# Substitutions in a minibinder against YxlF

The target is YxlF, a putative ABC transporter ATP-binding protein from Bacillota.

Target sequence: MLKISGLSKKFKKKVIIDNVDLELEFGNIYGFIGPNGSGKSVFFKTICGFLKADSGTVVLNDQVIGKDIDFLPDLGVLIEKPGFIENYTQYDNLKYLAQIKNIINDEEIRTALEMVGLELDNNEKVKNFSLGMRQRLAIAQAIMEKQKILILDEPFNGLDKQGVAQIKQLLLELKSPDRLILLTSHIAGDIEELSDYIFEFTAGKIIPVSLQDA

Starting binder, 94 residues: GRREITVPLPVTSSLRAAADLLARLADAQGVEFEEGETYAFDYNGLVIDLYAESVEDDPEDGTREVIFNAYAYRADGPESRSEEPNLTIDAIFN

In silico complex, binder last:
């Protein structure tokens, strides 16, 4: 369980997160909706440990993030724009990243590309990728090491309707009792049927949204 | 200038997460970021340079905001650093 208690964060004197409490259980997909600029990315960076909270705690399995451990472990992230080596191919970008931890082989890299719907024999440089191809590659990097915590900011951005459906199906297939999936969208329709629970960012608060009230 | 930073942490497979993590760790080690300086990290032959594009202090909040241009390249590659950053991060420190 990922437990968030009294979490607060200011950014440029603006309260972005105001005394938030959440309990997030493994085995679920959690959707977070709100307009761009509502604090979704700041919240994700803060619970990952990439930003220091002003107050409150983030606890994973009795370990306090930023105290007992610096960052969420087993983490696959897509927050804001991913960075790629523009002159490298899709495979070379993933290989380069995979060599940091060195825990997956070449076949597993190719599997990740296939899972996100990228053609395995594409030798085009990433600088020539469409926005949708870049988004698929970003998702591939976040899942290729079989990460147990997925934090995906706007994972459908840049995808057409068929691409959105493909990635929704992928995320459903990745759902498992030992995986936690958090994702954001500024478009509620993209995440409503995918998510087990939905929260809305409003005025620094993160408030549950009832699916049956629709 | 260019300053080399040593951190003892496993790096995620996300380049953005790596850049955010390295900025956070350097701050935790007491690095005071200066505008125009580059902070370099070596992860198994992956070099990540964080160039401090701007540094802004907020005395009311006691925070420091740094905009980093992040560059990733191989130490043994034919090119050390491109003219364009691979990504930009906006880091806030207390």
């Amino acid at each position: 369980m990922l437990k968030i208690s009294g979490l607060s964060k200011k950014f440029k004197k603006k309260v972005i997160i105001d005394n938030v409490d959440l309990e997030l259980e493994f085995g679920n997909i959690y959707g977070f909706i709100g307009p761009n600029g509502s604090g979704k990315s700041v919240f994700f960076k803060t619970i990952c440990g990439f930003l220091k909270a002003d107050s409150g705690t983030v606890v994973l399995n009795d370990q306090v993030i930023g105290k007992d451990i610096d960052f969420l472990p087993d983490l696959g992230v897509l927050i804001e724009k991913p960075g790629f080596i523009e002159n490298y191919t899709q495979y070379d970008n993933l290989k380069y990243l995979a060599q940091i931890k060195n825990i997956i082989n070449d076949e597993e890299i190719r599997t990740a590309l296939e899972m996100v719907g990228l053609e395995l024999d594409n030798n085009e440089k990433v600088k020539n990728f469409s926005l949708g191809m870049r988004q698929r590659l970003a998702i591939a990097q976040a899942i290729m090491e079989k990460q147990k915590i997925l934090i995906l900011d706007e994972p459908f951005n840049g995808l057409d309707k068929q691409g959105v459906a493909q990635i929704k199906q992928l995320l459903l297939e990745l759902k498992s009792p030992d995986r936690l999936i958090l994702l954001t969208s500024h478009i509620a329709g993209d995440i409503e049927e995918l998510s087990d629970y939905i929260f809305e960012f409003t005025a620094g608060k993160i408030i549950p949204v009832s699916l049956q009230d629709a | 200038g260019r300053r080399e930073i040593t951190v003892p942490l496993p790096v995620t497979s996300s380049l953005r997460a790596a850049a955010d993590l390295l900025a956070r760790l350097a701050d935790a080690q007491g690095v005071e970021f200066e505008e125009g300086e580059t902070y370099a990290f070596d992860y198994n032959g992956l070099v990540i340079d964080l160039y401090a594009e701007s540094v802004e202090d907020d005395p009311e909040d006691g925070t420091r905001e740094v905009i980093f241009n992040a560059y990733a390249y191989r130490a043994d590659g034919p090119e050390s650093r491109s003219e364009e950053p691979n990504l930009t991060i906006d880091a806030i420190f207390n």

All structures and outcomes here are computed predictions, and none has been confirmed by experiment.

1. Are L46W and L87Y worth keeping? Both put aromatics in place of strand leucines in the starting binder, which has no reliable placement on the target. No, predicted binding declines. The mutant cannot be placed reliably either, so contacts offer no explanation. The start remains the parent, the best design so far, on which the next mutant is built.

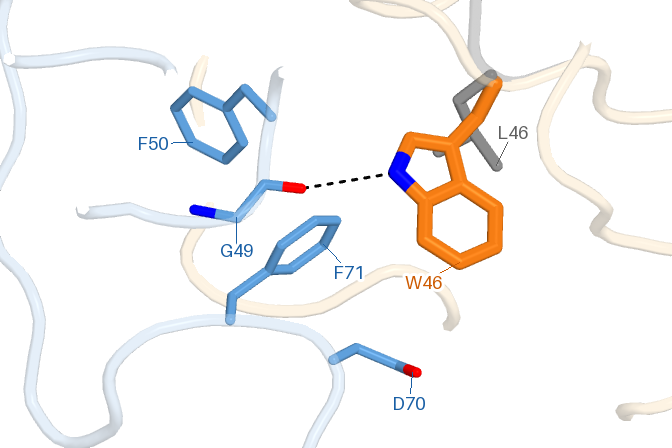
L46W near target Gly49, Phe50, Asp70 and Phe71, with the parent overlaid on the mutant's pose, the old side chain gray, the new one orange and target residues blue. The close-ups each come from a single predicted structure, whose polar contacts are dashed; the text counts only contacts that most of the models share.

2. Is a mutant with R16K in the first helix, E60H in a loop and D90G in the fifth strand a weaker or stronger partner? Weaker, the prediction suggests, and the parent stays. Neither version settles into a trustworthy pose, so the loss cannot be traced to any contact.

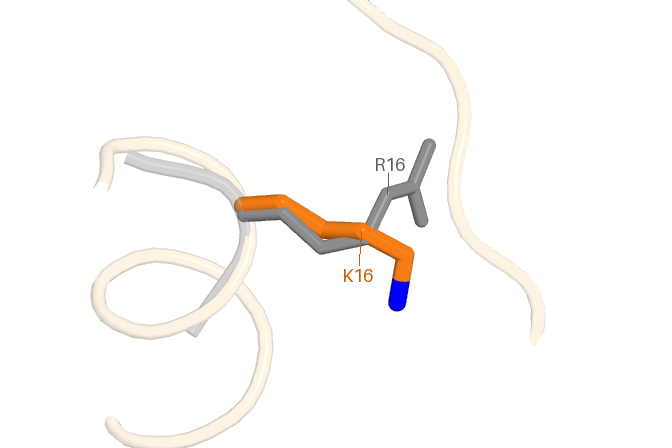
R16K, with the parent overlaid on the mutant's pose and no target residue near enough to draw.

3. Do L15F in the first helix and I92L in the fifth strand make the binder stickier? No, it is predicted to be less sticky, and both are dropped. Each position stays hydrophobic while changing shape, but the docking is still too uncertain to show why that hurts.

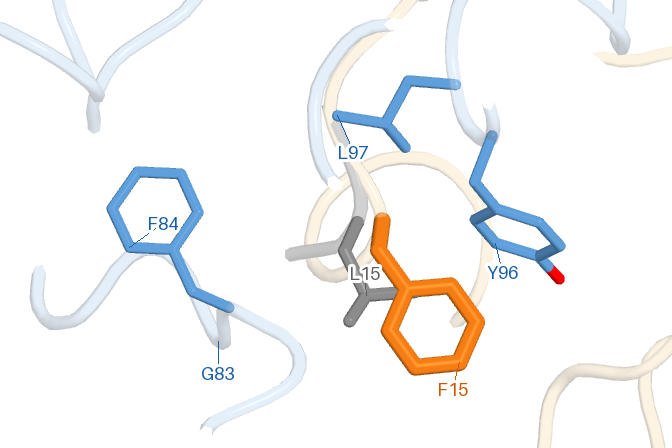
L15F with target Gly83, Phe84, Tyr96 and Leu97.

4. What happens with L21Q in the first helix and R74P in the fourth strand, where the parent has no dependable contacts? Predicted binding increases greatly, and this mutant becomes the parent. The binder now has a defined pose, with its Gln21 against target Phe50 and Phe71 and its Pro74 against target Tyr88 and Tyr96. Proline's compact ring often sits well on aromatic faces, as can glutamine's flat amide. Either substitution, or both, could be responsible.

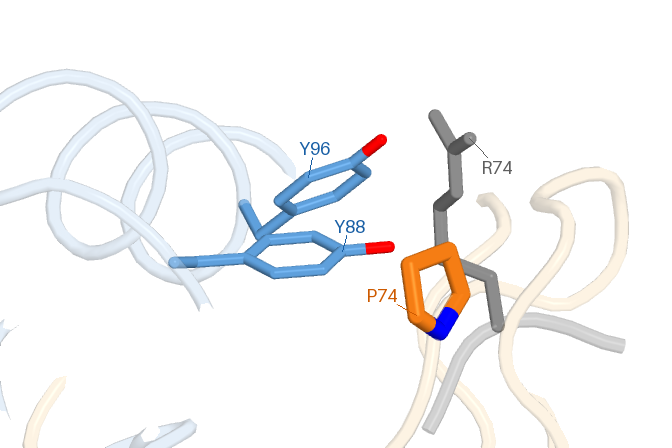
R74P with target Tyr88 and Tyr96.

5. Is R81S with N86S an upgrade or a downgrade? Binder Arg81, in a loop, has no lasting target contact, while Asn86, in the fifth strand, hydrogen bonds to the backbone of target Phe84. The prediction is a sideways move, so the parent stays. Ser86 makes the same bond, suggesting that either small polar side chain will serve.

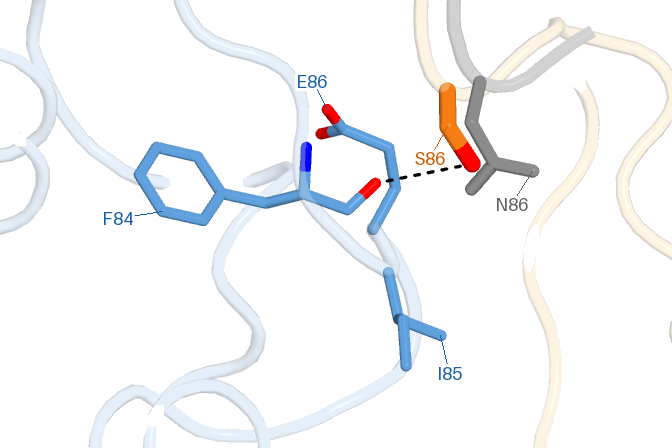
N86S with target Phe84, Ile85 and Glu86.

6. Would you regret ordering D20Y, L25R and G77D? On the binder's first helix, Asp20 rests on target Phe50 and Leu25 on target Phe71, while its loop residue Gly77 has no consistent partner. No, predicted binding improves, and all three carry forward. Tyr20 spreads across target Lys45, Phe50, Ile79 and Glu80, hydrogen bonding to the last. Arg25 keeps the Phe71 contact and adds a salt bridge to target Asp70, and Asp77 grazes target Tyr88. Tyrosine's broader reach and the new charge pair are plausible contributors, though neither is tested alone.

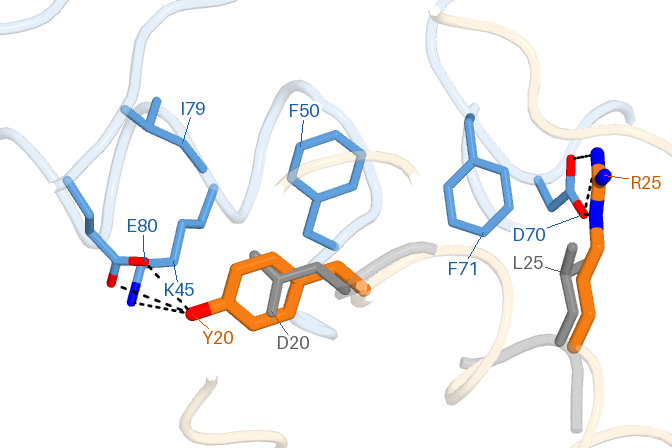
D20Y and L25R with target Lys45, Phe50, Asp70, Phe71, Ile79 and Glu80.

7. Does R24V make the binder stickier? Its helical Arg24 lies against target Phe50 and Phe71 and hydrogen bonds to the backbone of target Gly49. No, it is modelled as about equally sticky, and Arg24 stays. Valine loses the bond but still meets both rings, so nonpolar contact may be what counts here.

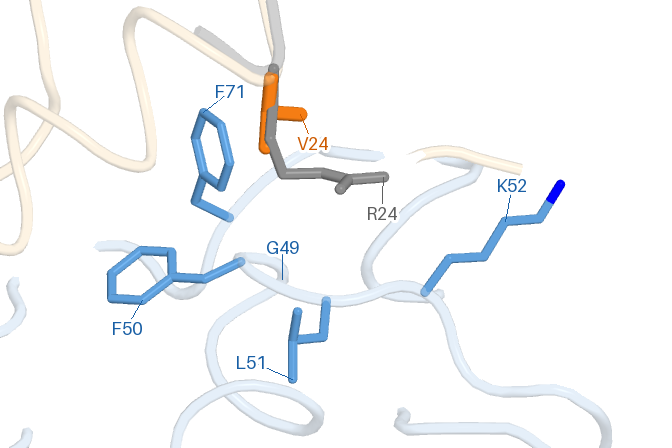
R24V with target Gly49, Phe50, Leu51, Lys52 and Phe71.

8. Are V11S, R25L and N69D worth adopting? Binder Val11, in a loop, hydrogen bonds through its backbone to target Lys101. The binder's Arg25 contacts target Asp70 and Phe71, and its fourth-strand Asn69 has no stable contact. Not especially, as predicted binding barely changes and the parent stays. Ser11 only brushes Lys101, Asp69 finds no partner, and Leu25 keeps Phe71 without the salt bridge. That bridge may be dispensable, or new contacts, such as binder Leu15 on target Leu97, may offset its loss.

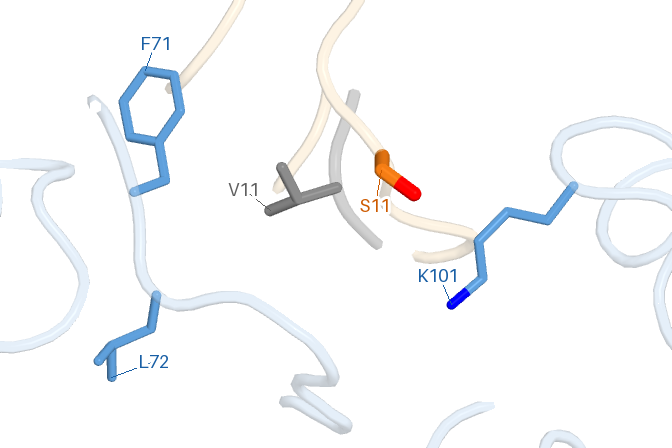
V11S with target Phe71, Leu72 and Lys101.

9. Is the Y43L mutant a weaker or stronger partner? Binder Tyr43, in the second strand, makes only glancing contact with target Gln99. Stronger, by prediction, and it becomes the parent. Leu43 settles against target Ile100, and binder Leu15 gains contact with target Phe84. This substitution comes alone and earns the credit, probably because a branched aliphatic side chain fits beside Ile100 better than a bulky phenol ring does.

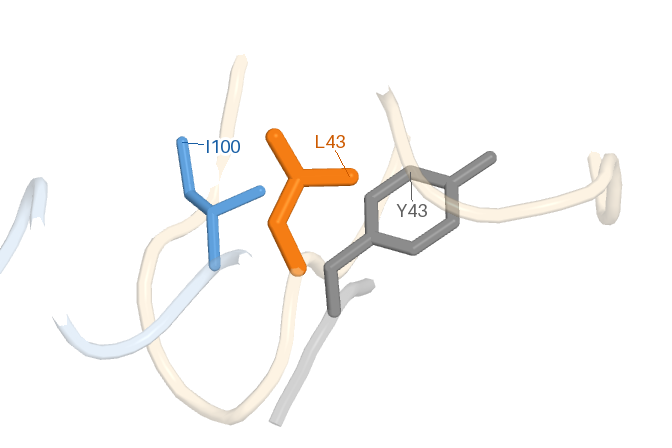
Y43L with target Ile100.

10. What happens if R16E is introduced? The binder's helical Arg16 lies along target Ile79 and Glu80, forms a salt bridge with Glu80 and hydrogen bonds to the target backbone at Ile79 and Lys81. Predicted binding stays put, as does the parent. Glu16 still contacts and bonds to Ile79 but brings a like charge near Glu80, which also loses its bond to binder Tyr20. The contacts do not explain why this costs so little.

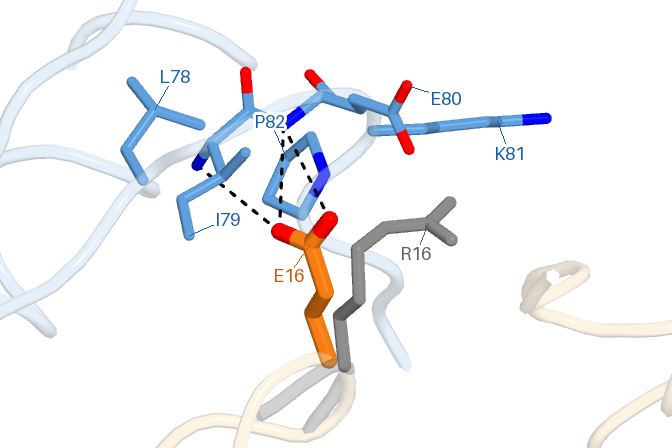
R16E with target Leu78, Ile79, Glu80, Lys81 and Pro82.

11. Is the combination of A17E, L46F and S80M an upgrade or a downgrade? The binder's helical Ala17 sits on target Phe50, its third-strand Leu46 touches target Tyr96 and Ile100, and its loop residue Ser80 skims target Tyr88. It is a large predicted downgrade, and none is kept. Glu17 meets target Phe50 and Val77, Phe46 holds Tyr96 but loses Ile100, and Met80 reaches target Asn87 and Tyr88. A charge pressed onto hydrophobic surface and a ring that fits worse than leucine are both likely costs, but their shares cannot be separated.

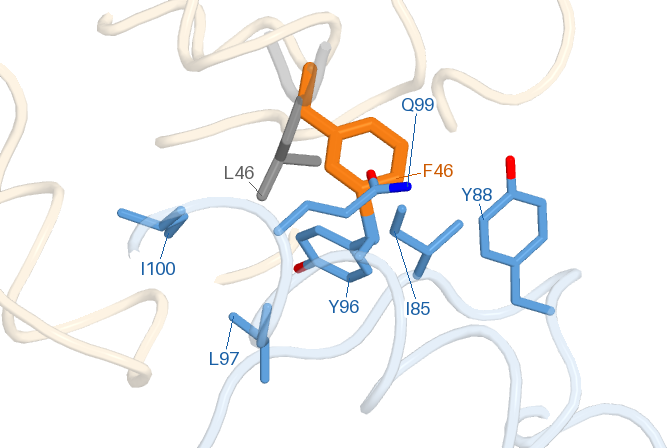
L46F with target Ile85, Tyr88, Tyr96, Leu97, Gln99 and Ile100.

12. Would you regret ordering L15K with R25K? On the binder's first helix, Leu15 nestles against target Gly83, Phe84 and Leu97, and Arg25 engages target Asp70 and Phe71. Probably, since predicted binding gets worse, and the parent stays. Lys15 touches target Gly83 and Ile85 but leaves Phe84 and Leu97, while Lys25 loses the salt bridge and scarcely reaches Phe71. Mutant 8 tolerates losing that bridge, which points toward the charge at position 15, although poorer packing at 25 could also matter.

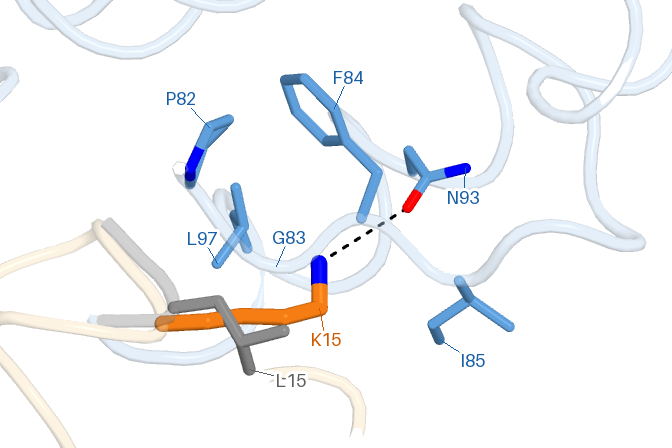
L15K with target Pro82, Gly83, Phe84, Ile85, Asn93 and Leu97.

13. Is E65W worth keeping? Binder Glu65, in the fourth strand, just reaches target Phe11 and Lys12. Not especially, because computed binding hardly moves, and the parent is retained. Trp65 does lie against Phe11, but this spot may be too peripheral for an extra aromatic contact to matter.

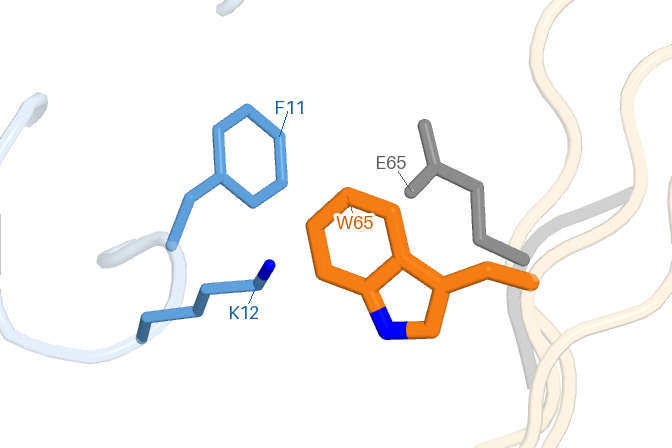
E65W with target Phe11 and Lys12.

14. Does R16A make the binder stickier, given that its Arg16 bonds to the target backbone at Ile79 and Lys81 and pairs with target Glu80? No, it is predicted to be about as sticky as the parent, which stays. Ala16 touches Ile79 and Glu80 without those polar bonds, while binder Val11, Thr12 and Tyr20 pick up contacts that may compensate. Together with R16E, this suggests that even a well-connected residue can be replaceable.

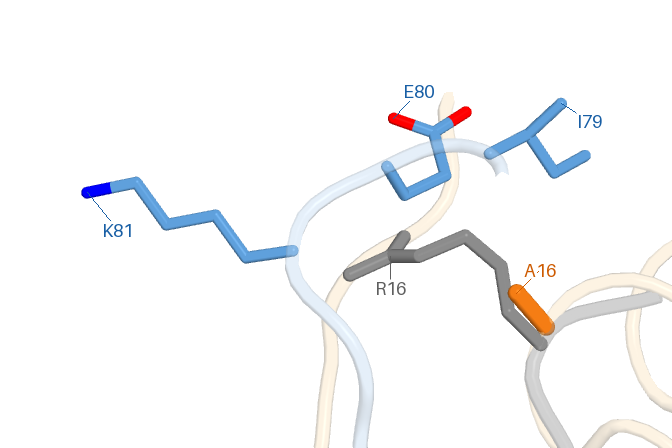
R16A with target Ile79, Glu80 and Lys81.

15. What happens with E60R, E65Q and I92T? The binder's loop residue Glu60 forms a salt bridge with target Lys13, its Glu65 brushes target Phe11 and Lys12, and its Ile92 rests on target Phe11 and Leu51. Predicted binding holds steady, and the parent stays. Arg60 now faces a like charge in Lys13, Gln65 grazes Lys12, and Thr92 keeps only slight contact with Phe11. As with E65W, this part of the interface seems to carry little weight.

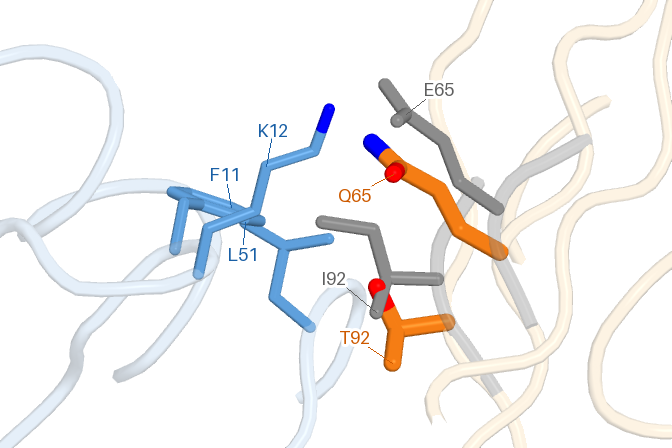
I92T and E65Q with target Phe11, Lys12 and Leu51.

The best design overall is mutant 9, which carries D20Y, L21Q, L25R, Y43L, R74P and G77D. It has a confidently modelled interface and is predicted to bind far better than the start.

Final sequence: GRREITVPLPVTSSLRAAAYQLARRADAQGVEFEEGETYAFDLNGLVIDLYAESVEDDPEDGTREVIFNAYAYPADDPESRSEEPNLTIDAIFN

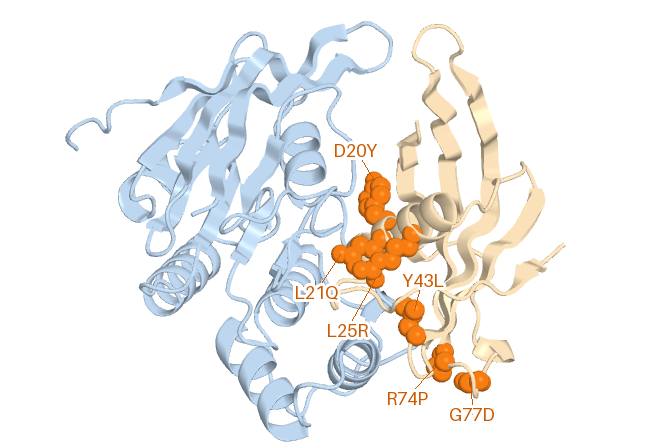
The whole final complex, with the target pale blue, the binder pale orange and side chains that differ from the start as orange spheres.

The predictions favor a binder that covers two largely hydrophobic areas of YxlF. At target Phe50 and Phe71, the binder's helix supplies a small Ala17, a broad aromatic Tyr20, and side chains at 21, 24 and 25 that can lie against the rings. At target Phe84, Tyr88, Tyr96, Leu97 and Ile100, the favored binder residues are aliphatic: Leu15, Leu43, Leu46 and Pro74. Gln21 and Pro74 share the largest predicted gain, while Leu43 is the only improvement tested alone.

The predictions argue against charges at binder positions 15 and 17 and aromatic rings at 43 and 46, although all but the warning at 43 rest on combined substitutions. They leave considerable freedom at binder positions 16, 60, 65 and 92, and accept either asparagine or serine at 86. Overall, they appear to favor well-fitted nonpolar contact over any single salt bridge.